# Substitutions in a minibinder against a bacterial MIP18 family-like protein

The binder covered a largely nonpolar surface on a bacterial MIP18 family-like domain-containing protein, where proline-containing loops met helices and charged side chains lay along the edges. All structures here were modeled, so every effect on binding is a prediction and none a measurement.

Target sequence: MKLREKIIQRLKEVIDPETLVDVVSMGLIKNLNVTEEGNVSLEFQPSSSVCPLALPLALDIENALKTLSEIRDLSVTIRDHQMAVELNRYLKKERE

Starting binder, 91 residues: GLRRRAVRRARRIHRTNVRRARRLMNRMVRRARGLPPIPEEEEEEVPEAELVAAAPSGELARMIRRIMSLARLHFPQMVEAFYREEVAAQQ

The binder's helix 1 ran from target E18 past L53, P56 and L55 to Y90 and E94. Its helix 3 covered target V50, P52 and M83 and formed salt bridges with E86 and R89. Each variant was compared with the baseline, the best design up to that point, and all substitutions were in the binder.

## 1. N17Y+L70T

N17 hydrogen-bonded to target E18 and touched L53, while L70 rested on target V50 and M83. Predicted affinity fell sharply. The complex could not be modeled reliably, so the new contacts were unknown. Tyrosine may have crowded a small polar site, or threonine may have left a hydrophobic patch uncovered.

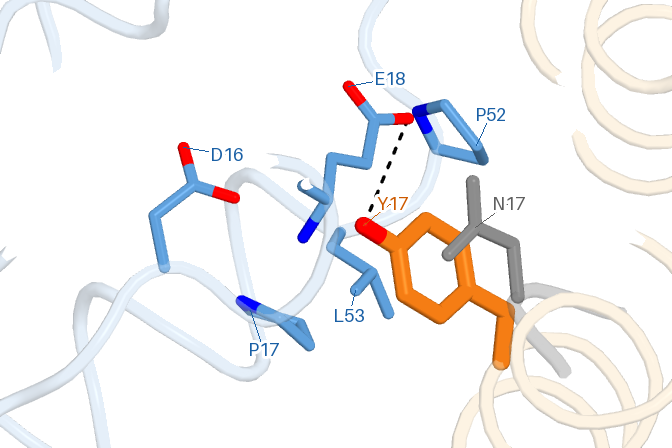
N17Y near target E18 and L53, with the old side chain gray, the new one orange and target residues blue. Only one of the repeated predictions is pictured each time, with dashes for its possible hydrogen bonds; the text goes by what most predictions agree on, which may be fewer bonds.

## 2. E59K+L73Y

E59 formed a salt bridge with target R89, and L73 lay against target V50. The variant was a poorer predicted binder. K59 put a positive charge beside R89, and Y73 only grazed V50. Replacing attraction with repulsion was the likelier cost, though the substitutions were not tested apart.

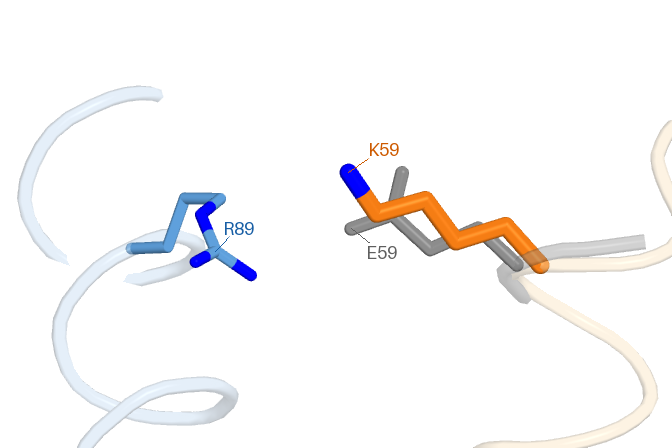
E59K beside target R89.

## 3. R66E+Q77D

R66 paired with target E86, hydrogen-bonded to the backbone of Q82 and leaned on M83. Q77 only brushed target S48 and V50. The pair was predicted to weaken binding greatly, and no dependable binding arrangement emerged. Glutamate at 66 would face the like-charged E86, a plausible cause, although D77 may have contributed.

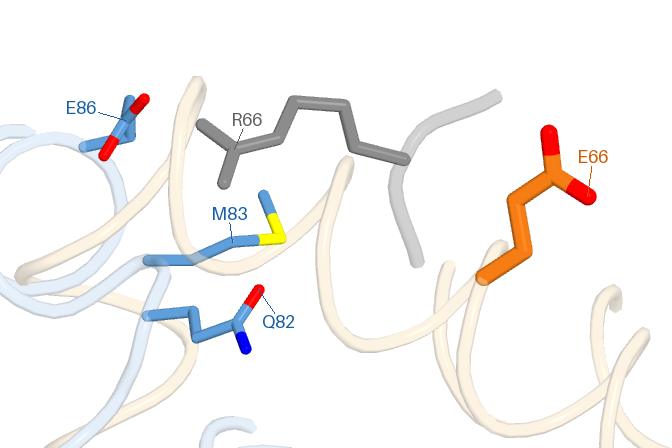
R66E near target Q82, M83 and E86, with the variant laid onto the earlier design's pose.

## 4. R31M+M63I

R31 made a salt bridge with target E94, and M63 contacted target M83 and E86. Predicted affinity fell steeply. M31 hardly reached Y90 or E94, I63 kept only M83, and binder M28 lost target L55. Both the missing charge pair and isoleucine's shorter reach could have mattered.

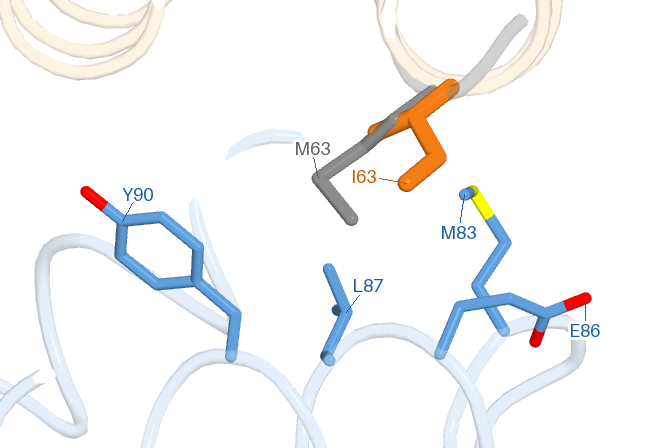
M63I among target M83, E86, L87 and Y90.

## 5. M28S+A71S

M28 sat against target L55 and Y90, and A71 against target P52. This was a much poorer predicted binder. S28 retained only a faint contact with Y90. S71 still met P52, but binder L73 lost V50. Small, polar serine probably could not replace methionine's cover of a hydrophobic surface.

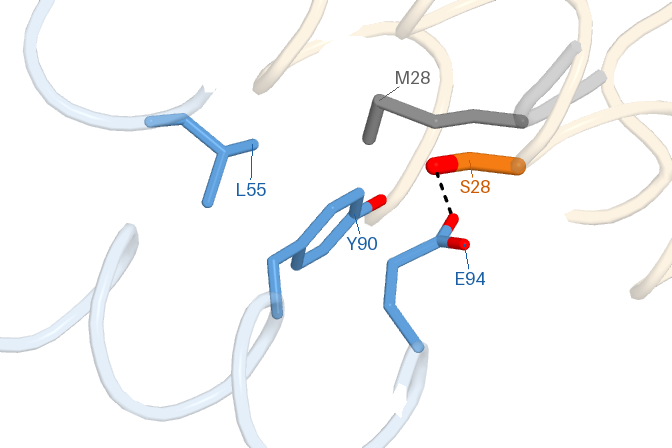
M28S near target L55, Y90 and E94.

## 6. L24Y+L73E

L24 contacted target L55, P56 and L59, and L73 touched target V50. Predicted affinity stayed about level, and the baseline was kept. Y24 held P56 and L59 but not L55, while E73 still reached V50. Binder R20 gave up target P56 and its salt bridge with D60 for a hydrogen bond to the backbone of P17. Gains and losses may have balanced.

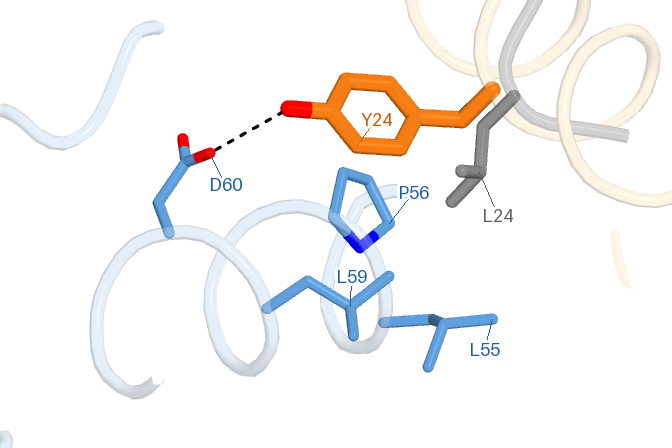
L24Y beside target L55, P56, L59 and D60.

## 7. I13W+I67V

I13 rested on target E18, and I67 on target M83. Together the substitutions were predicted to weaken binding severely. The model gave no trustworthy placement of the binder, so contacts could not explain the result. Tryptophan may have been too bulky, valine too short, or both.

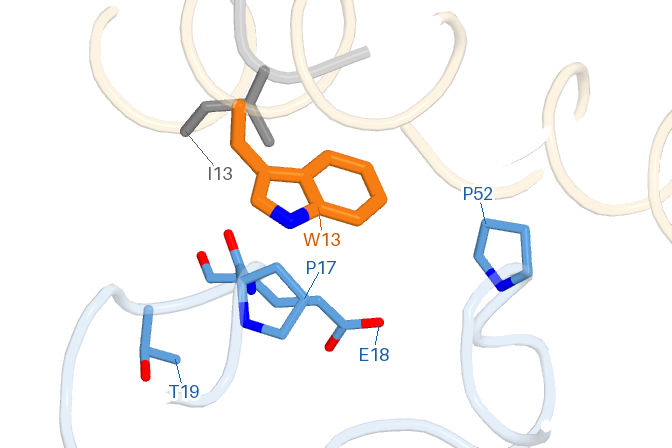
I13W near target P17, E18 and T19.

## 8. R20Q+A21L

R20 lay along target L53 and P56 and paired with D60, whereas A21 scarcely reached target P52 and L53. Predicted affinity rose, and this variant became the baseline. L21 settled against P52, L53 and P56, while Q20 made only glancing contacts. Binder L70 gained P52, and M63 traded E86 for Y90. Leucine probably filled a hydrophobic gap, outweighing the lost salt bridge.

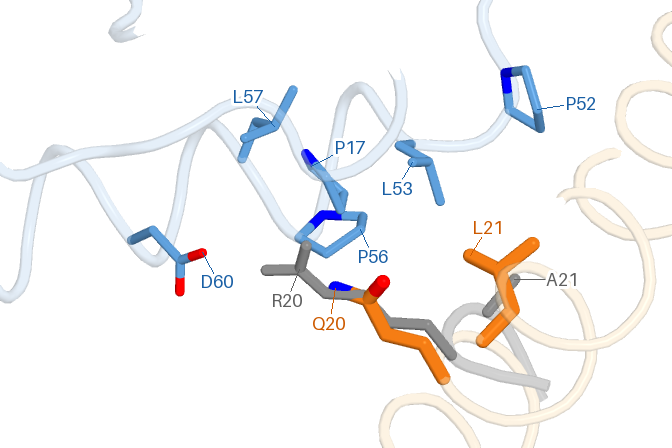
R20Q+A21L near target P52, L53, P56 and D60.

## 9. A71F+L73D

In the new baseline, A71 only skimmed target P52, and L73 contacted target V50. Predicted binding was essentially unchanged, so neither substitution was kept. F71 reached P52 and L53, but D73 had no lasting target contact, and binder N17 lost its hydrogen bond to E18. Those losses may have offset the added aromatic contact.

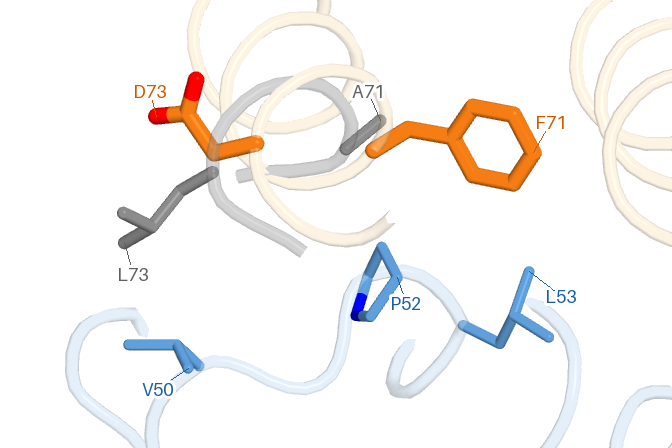
A71F+L73D beside target V50, P52 and L53.

## 10. L21A+A71V

L21 covered target P52, L53 and P56, while A71 lay just within reach of P52. The result was a far poorer predicted binder. A21 kept only a trace of contact with L53, V71 met P52, and binder L24 lost target L59. This supported a role for leucine at 21, although valine at 71 could have added to the loss.

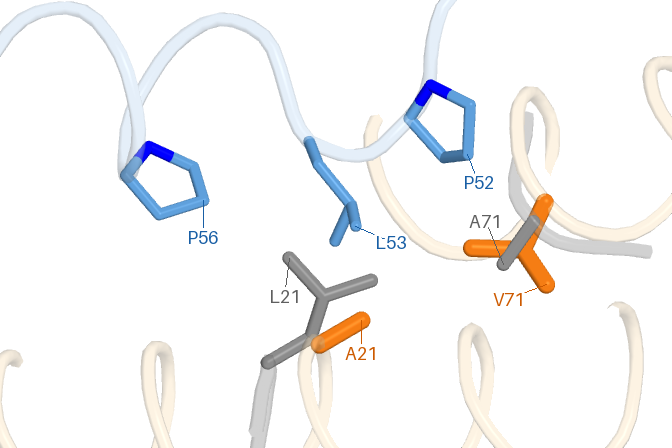
L21A+A71V near target P52, L53 and P56.

## 11. L21F+E59D

L21 again started against target P52, L53 and P56, with E59 paired to target R89. Predicted affinity fell heavily. F21 merely grazed P52, and D59 held no persistent target contact. The rigid ring apparently fitted less well than leucine, and aspartate seemed too short to reach R89 despite its matching charge.

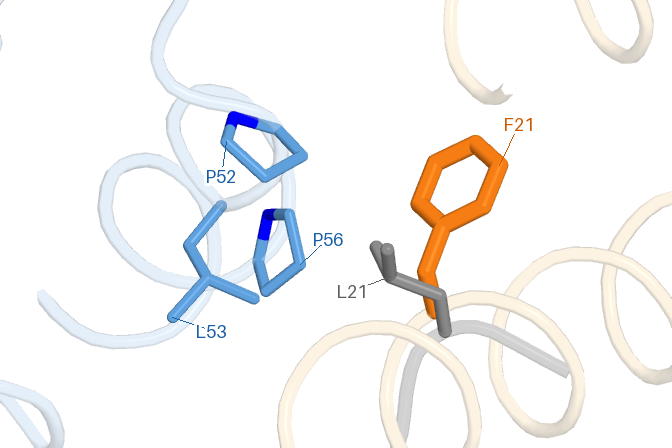
L21F beside target P52, L53 and P56.

## 12. R62A+M68F

Neither R62 nor M68, both in helix 3, touched the target consistently. Predicted affinity held steady, and the baseline stayed. A62 and F68 also remained clear of the target, which probably explained the tolerance.

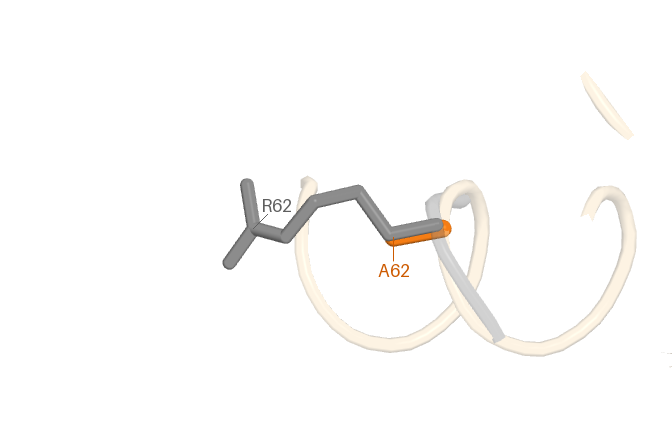
R62A, with no target residue close enough to be drawn.

## 13. Q20I+L73I

Q20 lightly brushed target P17, L53 and P56, and L73 rested on target V50. The pair was predicted to strengthen binding and was carried forward as the baseline. I20 fitted against P17 and P56, I73 kept V50, and binder N17 added close contact with E18. A nonpolar side chain between the proline rings was the likelier benefit, though I73's share was not isolated.

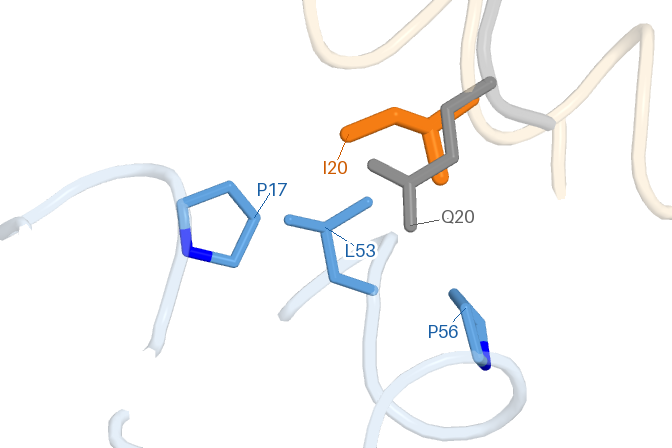
Q20I among target P17, L53 and P56.

## 14. M63W+I67V

M63 now contacted target L87 and Y90, and I67 touched target M83. Predicted affinity fell. W63 reached L55, M83 and L87 but left Y90, V67 kept M83, and binder M28 lost L55. Tryptophan may have displaced M28, though I67V had also appeared in an earlier setback and could have shared the cost.

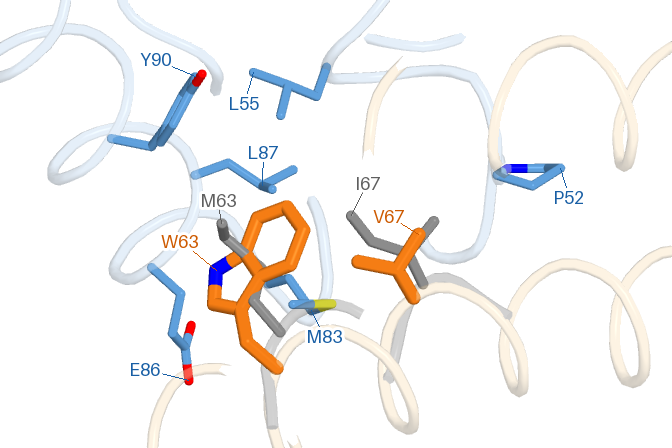
M63W+I67V near target L55, M83, L87 and Y90.

## 15. N17W+E59Q

N17 hydrogen-bonded to target E18 and touched L53, and E59 bridged to target R89. The combination was predicted to weaken binding substantially. W17 lay against E18, P52 and L53 without the hydrogen bond, and neutral Q59 let go of R89. Binder I13 and H74 lost their packing against E18, and I73 lost V50. The ring's added contact apparently could not make up for these losses.

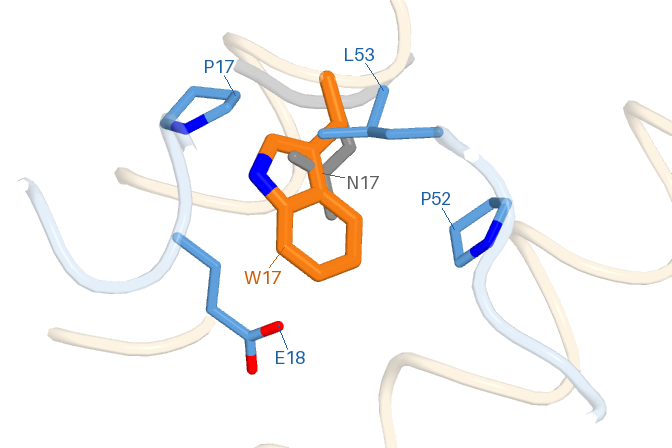
N17W beside target E18, P52 and L53.

## 16. I13V+R66K

I13 touched target E18, while R66 lay on target M83 and paired with E86. The variant was about an equal predicted binder and was not adopted. V13 and K66 preserved those contacts, probably because each kept the chemistry of the residue it replaced.

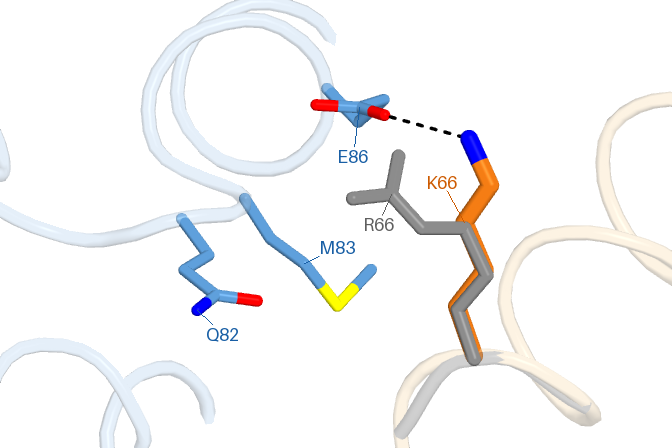
R66K near target Q82, M83 and E86.

## The final design

The best design was variant 13, which differed from the start by R20I+A21L+L73I. It was a far better predicted binder than the starting design, with a confidently modeled interface.

Final sequence: GLRRRAVRRARRIHRTNVRILRRLMNRMVRRARGLPPIPEEEEEEVPEAELVAAAPSGELARMIRRIMSLARIHFPQMVEAFYREEVAAQQ

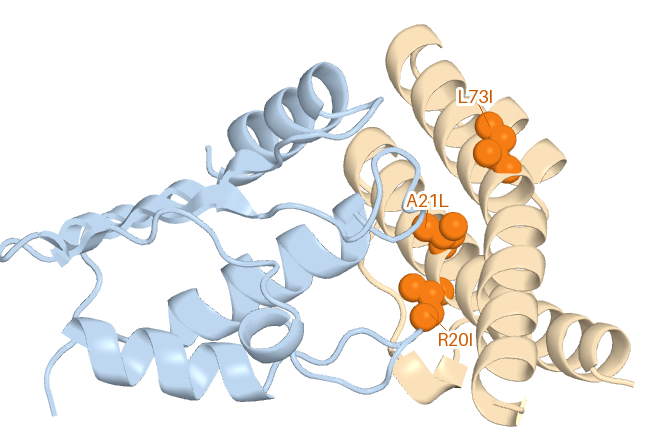
The final complex, with the target pale blue, the binder pale orange and side chains that differ from the start as orange spheres.

## What the target wants from a binder

Because substitutions came in pairs, these preferences are inferences. The predictions favored medium-sized aliphatic side chains over the target's P17, P52, L53 and P56: isoleucine at binder position 20 and leucine at 21, where alanine and phenylalanine both accompanied large losses. The remaining hydrophobic cover came from binder L24 and M28 around target L55, M63 on L87 and Y90, I67 on M83, and L70 on V50, P52 and M83.

Around this core, the predictions favored glutamate at binder 59 for target R89, arginine or lysine at 66 for E86, and arginine at 31 for E94. Binder N17 and H74 hydrogen-bonded to target E18, with isoleucine or valine at 13 alongside. The salt bridge to target D60 was dispensable, and binder positions 62, 68 and 73 tolerated change.

The models argued against like charges facing target R89 or E86, a shorter or neutral residue at binder 59, large aromatics at 13 or 17, and small polar residues at 28 or 70.